Fitting a helical minibinder to the strands of a DUF2393 protein

The exposed face of a β-sheet poses an awkward chemical problem. Greasy side chains lie beside hydroxyls, charges and backbone groups, and a binder must cover the first without depriving the others of their partners. The target here was a bacterial DUF2393 domain-containing protein, and the binder was a helical protein of 75 residues.

Target sequence: MKIFIILLILGAGGYYGYQEFLDTSGTVKITGNIQVSQQGNFNINAPQLGPDLYMATISGTAKNTTNKPLKNVFIKYKVAGTGTSAIIFDLGPQQQMNFTTIGVQTQSKNPPFFLDNVLFEESN

Starting binder: DDELRLRLEEARDTFEEAARNAPGNERARRVDERAVRELARLLRLVDRGEIDPREAQRRFREIYQEYQQRQAAAQ

Modelled complex:
């Protein structure tokens, strides 16, 4: 029963969490969705003695919209007030790459999140 | 060189925050802590000027790639 409900929540959360963002310079276009799963060794026959814990990650795509190669691309999100990032070391001209951020623990099944910043360098 | 130092600091801080938030998985926490130590060591080499910036960039990439592999194995 709980596993079925968790799968439904994950699907709905991922769909409704979809976001599109273009950095302030117009250089990198980010899309991202949140994925939330229950933490660790959940066992329905041995109830947890503390608050439920969830692991959240942001997955999506980053596209270099220019003809200049980029390096050290940091995709920075806030998830329930906690900062997290994904790093793309090389993002060539017009290249799109997938990313997944470092996981964030949260007590919320549906933590608020937003794209905080996109940092990058031009490769020369 | 200053740009690379800032990126190494940002990465270290990100892994440090992940470790402090203590996932319910001890293996995953140890992987985060290892990444913090490796980045801190690399950052010290950069601060002292003891490593060529290109080599530092290469090691930075290796640390992150190894981190991703270790995290996948710890799940």
């Amino acid at each position: 029963m709980k596993i079925f409900i968790i799968l439904l929540i994950l699907g709905a959360g991922g769909y409704y969490g979809y976001q599109e963002f273009l950095d302030t310079s117009g250089t990198v276009k980010i899309t991202g969705n949140i994925q939330v799963s229950q933490q660790g060794n959940f066992n329905i026959n041995a109830p947890q003695l503390g608050p439920d814990l969830y692991m959240a990650t942001i997955s999506g795509t980053a596209k270099n919209t220019t003809n200049k190669p980029l390096k050290n691309v940091f995709i920075k999100y806030k998830v329930a007030g906690t900062g997290t990032s994904a790093i793309i070391f090389d993002l060539g001209p017009q290249q799109q790459m997938n990313f997944t951020t470092i996981g964030v623990q949260t007590q919320s099944k549906n933590p608020p999140f937003f794209l905080d910043n996109v940092l990058f360098e031009e490769s020369n | 060189d200053d740009e690379l130092r800032l990126r190494l600091e940002e990465a270290r801080d990100t892994f440090e925050e992940a470790a402090r938030n203590a996932p319910g998985n001890e293996r995953a926490r140890r992987v985060d802590e290892r990444a913090v130590r490796e980045l801190a060591r690399l950052l010290r080499l950069v601060d002292r000027g003891e490593i060529d910036p290109r080599e530092a960039q290469r090691r930075f990439r290796e640390i992150y790639q190894e981190y991703q592999q270790r995290q996948a194995a710890a799940q």

All structures and outcomes below came from computational prediction, and none was measured in a laboratory.

In the starting model, the binder's first helix ran across the target's Phe74, Thr84 and Ile102, and the following loop met the target's Gln105. The third helix lay against the target's Ile87 and Phe89. Each step made one substitution in the best design so far and was compared with that design.

The first step, Y67E, left predicted binding about unchanged. The binder's Tyr67, in the third helix, had rested on the target's Ile102, whereas glutamate found no steady partner. The binder's Gln68 and Gln71 made new contacts around Ile102, which may have compensated. The substitution was not kept.

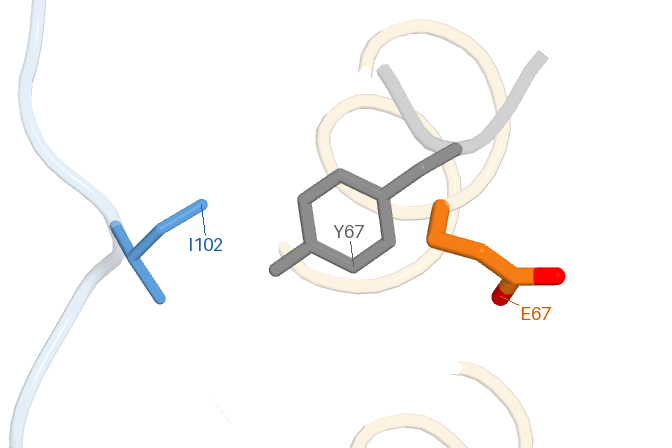
Y67E beside the target's Ile102, with the old side chain in gray, the new one in orange and target residues in blue. The close-ups each come from a single predicted structure, whose polar contacts are dashed; the text goes by what most predictions agree on, which may be fewer bonds.

With E10F, in the first helix, the modelled interaction became much weaker. The binder's Glu10 had lain against the target's Phe74. A second aromatic ring might seem a natural partner there, but the variant could not be placed reliably on the target, leaving no trustworthy contacts to interpret.

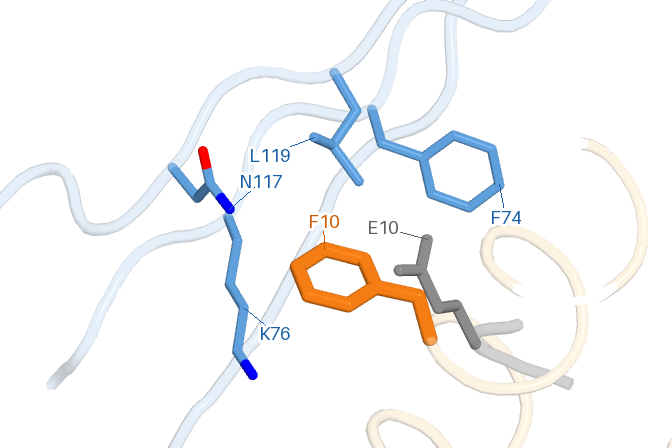
E10F with the target's Phe74, Lys76, Asn117 and Leu119.

Y64K sharply reduced predicted binding. The binder's Tyr64, in the third helix, had covered the target's Ile87 and Phe89 and hydrogen-bonded to the backbone of Ile87. With lysine, no convincing arrangement of the complex emerged. A flexible, charged chain was probably a poor replacement for a broad ring on this nonpolar patch.

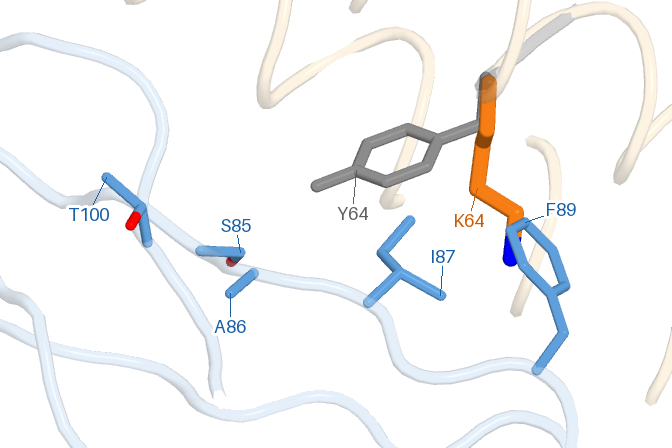
Y64K, laid onto the earlier design's pose, near the target's Ser85, Ile87 and Phe89.

E10N also made the modelled interaction far weaker. Asparagine is polar like the binder's original glutamate, but shorter and uncharged. The contact with the target's Phe74 gave way to an uncertain pose, suggesting that polarity alone was not enough.

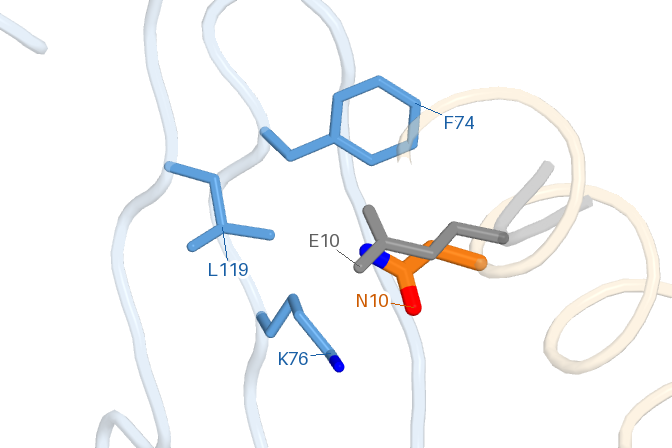
E10N with the target's Phe74, Lys76 and Leu119.

Predicted binding fell steeply with F15D. The binder's Phe15, in the first helix, had leaned on the target's Ile102, and the aspartate variant had no well-defined position on the target. A carboxylate is costly to remove from water and offers an isoleucine little in return.

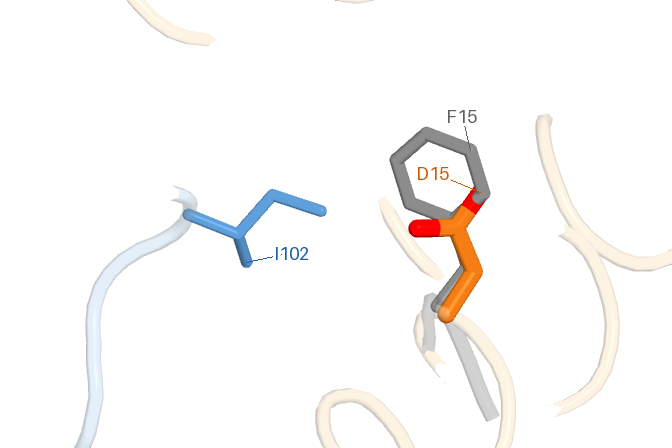
F15D, laid onto the earlier design's pose, beside the target's Ile102.

Y64I greatly weakened the modelled interaction, and the binder's placement again became uncertain. Isoleucine is nonpolar, as are the target's Ile87 and Phe89, but it lacks tyrosine's reach, flat face and hydroxyl. Hydrophobicity by itself apparently did not satisfy this position.

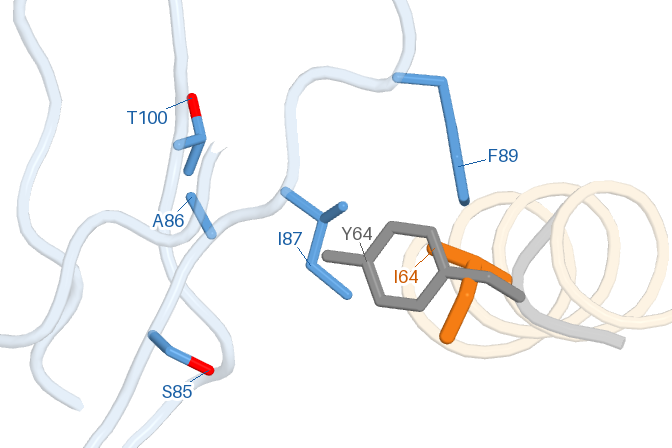
Y64I near the target's Ser85, Ile87 and Phe89.

After R7H, predicted binding was reduced. The binder's Arg7, in the first helix, had lain on the target's Phe74 and formed a salt bridge with its Glu121. Histidine still touched Phe74, added Asn72 and made a hydrogen bond to Glu121. The mostly neutral, polar ring may have given up the ion pair without adding enough nonpolar contact.

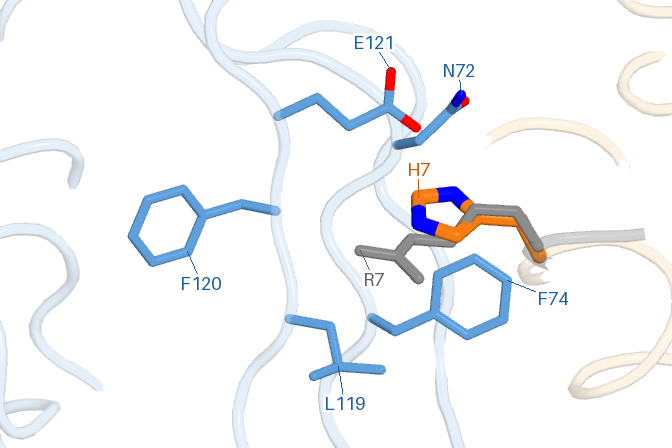
R7H with the target's Asn72, Phe74 and Glu121.

N21F, at the end of the first helix, weakened the modelled interaction. The backbone of the binder's Asn21 had hydrogen-bonded to the target's Gln105. Phenylalanine pressed against Thr82 and Gln105, but that bond disappeared. These polar target residues probably offered little reward for a large hydrophobic ring.

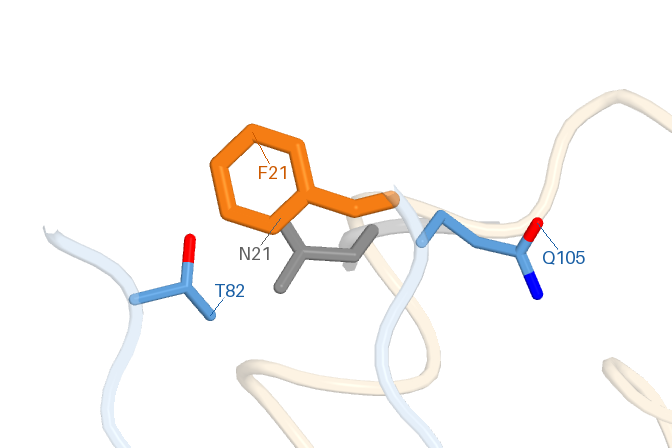
N21F with the target's Thr82 and Gln105.

F15S brought a large reduction in predicted binding, with no dependable pose. Serine carries no charge, so the earlier aspartate result was unlikely to reflect charge alone. Both variants removed the ring that met the target's Ile102 and may also have supported the binder's own fold.

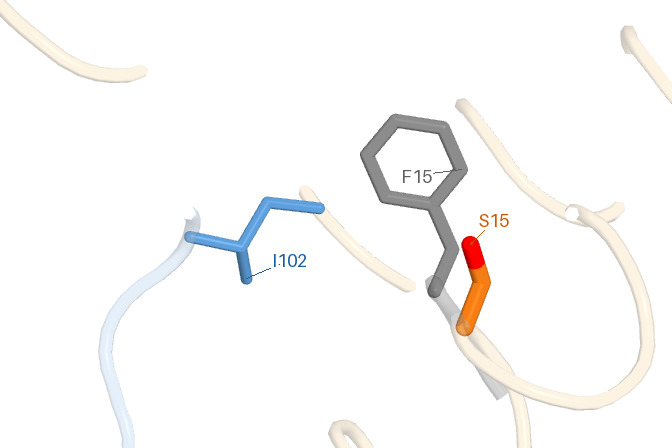
F15S, laid onto the earlier design's pose, beside the target's Ile102.

With E10K, the modelled interaction was far weaker, and the complex was again poorly defined. Lysine has the length to lie along the target's Phe74 but reverses the charge. All three replacements had removed the binder's carboxylate, so attraction to the target's nearby Lys76 was a plausible part of the explanation.

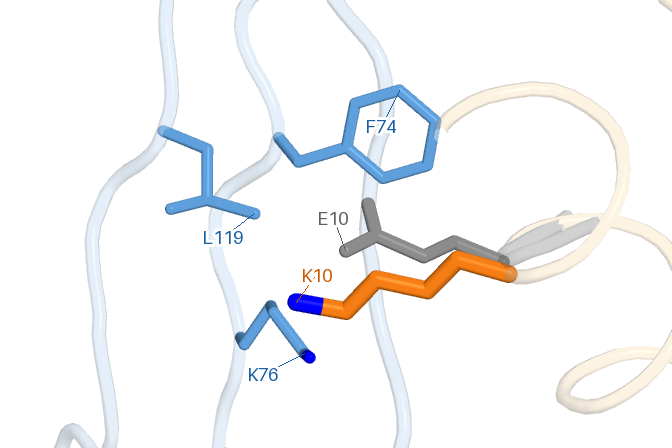
E10K, laid onto the earlier design's pose, with the target's Phe74, Lys76 and Leu119.

R7L greatly improved predicted binding. Leucine gave up the arginine's salt bridge to the target's Glu121 and settled against Asn72, Phe74 and Ile87. Histidine had not reached Ile87, which suggested that a compact aliphatic group bridging Phe74 and Ile87 was worth more than the charge pair. Nearby, the binder's Thr14 exchanged its contact with the target's Ile102 for one with Ser85, Phe60 left Phe74, and Tyr64 lost its bond to the backbone of Ile87. This variant became the best design so far.

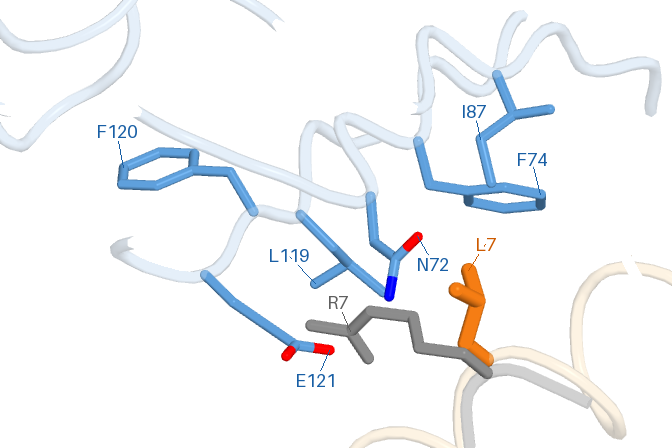
R7L with the target's Asn72, Phe74, Ile87 and Glu121.

N25D, in the loop after the first helix, made no appreciable difference to predicted binding. Asparagine and aspartate both only grazed the target's Gln39 and Gln105, so the added charge probably remained in water. The binder kept Asn25.

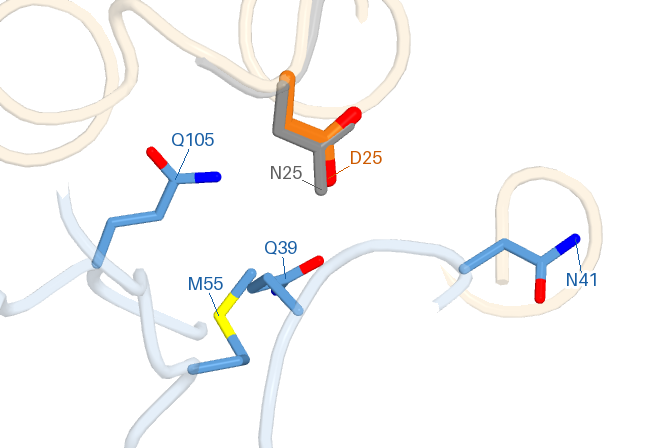
N25D near the target's Gln39 and Gln105.

The modelled interaction grew stronger with F60L, in the third helix. Leucine touched the same target residues as phenylalanine, Ile87 and Phe89, and the differences lay elsewhere. The binder's Glu17 gained salt bridges to the target's Lys76 and Lys78, and its Thr14 reached Gly83. Meanwhile, the binder's Glu10 lost a salt bridge it had by then formed with Lys76, and Tyr64 left Phe89. The smaller side chain may have let the helices sit more favorably on the sheet. F60L was carried forward alongside R7L.

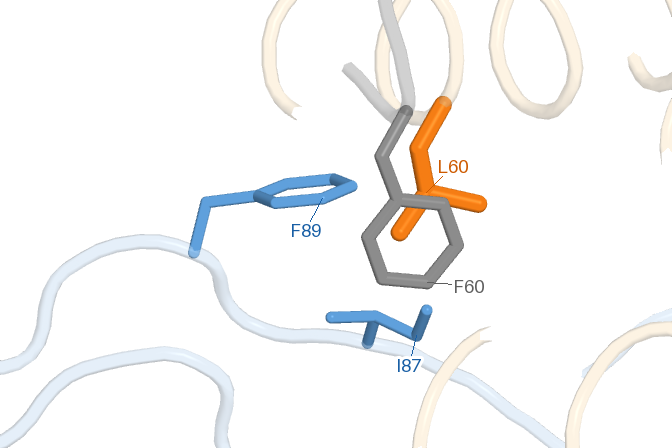
F60L against the target's Ile87 and Phe89.

T14G reduced predicted binding by a wide margin. The binder's Thr14, midway along the first helix, had nestled among the target's Lys76, Gly83, Thr84 and Ser85, hydrogen-bonding to the serine. Glycine merely brushed Gly83 and Ile102. The binder also lost Glu17's salt bridge to Lys76 and the backbone bonds from Gly24 and Asn25 to the target's Gln105. Removing the side chain probably left a gap, and glycine may have loosened the helix too.

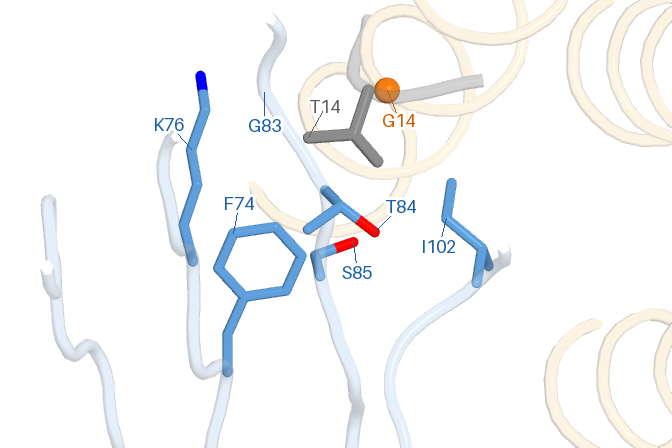
T14G among the target's Lys76, Gly83, Thr84, Ser85 and Ile102.

Y64H left the modelled interaction much weaker. In the best design so far, the binder's Tyr64 hydrogen-bonded to the target's Ser85 and lay on Ile87. Histidine touched only Phe89, and the binder's Leu7 and Thr14 lost some of their contacts. Like lysine and isoleucine, the smaller ring seemed unable to combine broad coverage with a far-reaching hydrogen bond.

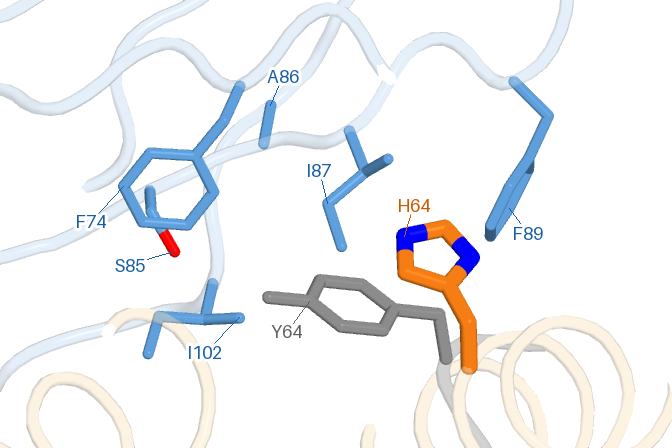
Y64H near the target's Ser85, Ile87 and Phe89.

Predicted binding was reduced by Q68L, in the third helix. The binder's Gln68 had only skimmed the target's Thr100, and leucine made no lasting contact. The binder's Tyr64 lost its hydrogen bond to the target's Ser85, while its Gln75 gained one to Gln39. The cost may have been indirect, since the local contacts explained little.

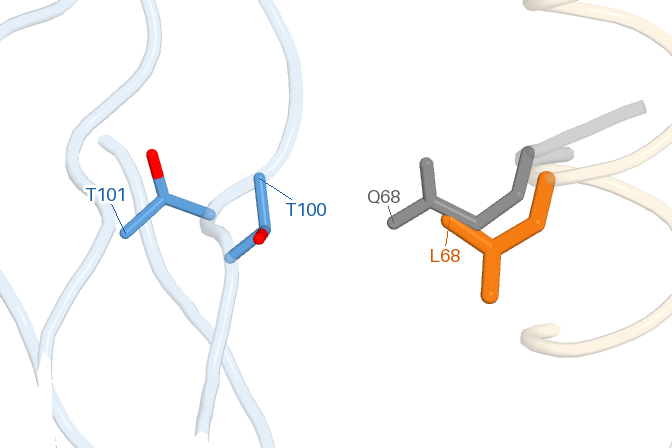
Q68L near the target's Thr100 and Thr101.

A72L, further along that helix, left the modelled interaction essentially as it was. Neither alanine nor leucine held a contact with the target. The binder's Arg27 and Tyr64 newly touched the target's Phe42 and Ala86, respectively, without evident benefit, and the substitution was dropped.

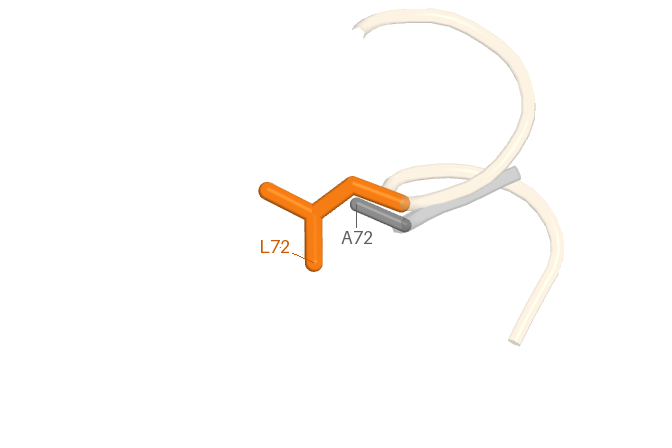
A72L, with no target residue close enough to be drawn.

The best design overall therefore carried R7L and F60L. Its interface was modelled with confidence, and its predicted binding was much improved over the start.

Final binder: DDELRLLLEEARDTFEEAARNAPGNERARRVDERAVRELARLLRLVDRGEIDPREAQRRLREIYQEYQQRQAAAQ

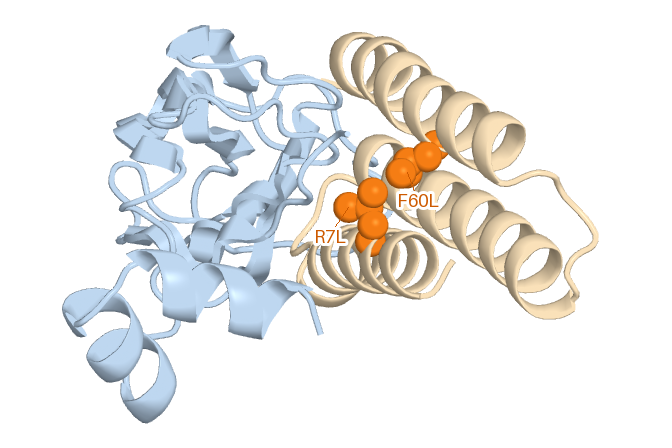
The final complex, with the target in pale blue, the binder in pale orange and side chains that differ from the start as orange spheres.

For this target, the predictions favored compact aliphatic side chains on the patch formed by Phe74, Ile87 and Phe89, supplied by leucines at binder positions 7 and 60. They also favored tyrosine at 64 to cover the target's Ile87 and reach Ser85, phenylalanine at 15 against Ile102, threonine at 14 close to the strand bearing Ser85, and glutamate at 10 beside Phe74 and Lys76. The binder's Glu17 paired with the target's Lys76 and Lys78, and its Arg61 with Asp90, although neither was varied.

The predictions disfavored small polar groups at binder position 15, glycine at 14, histidine at 7, and every replacement tried at 10 and 64. Added hydrophobic surface was best reserved for the target's nonpolar patch, since it lowered predicted binding at positions 21 and 68, where polar side chains were preferred, and brought no gain at 72.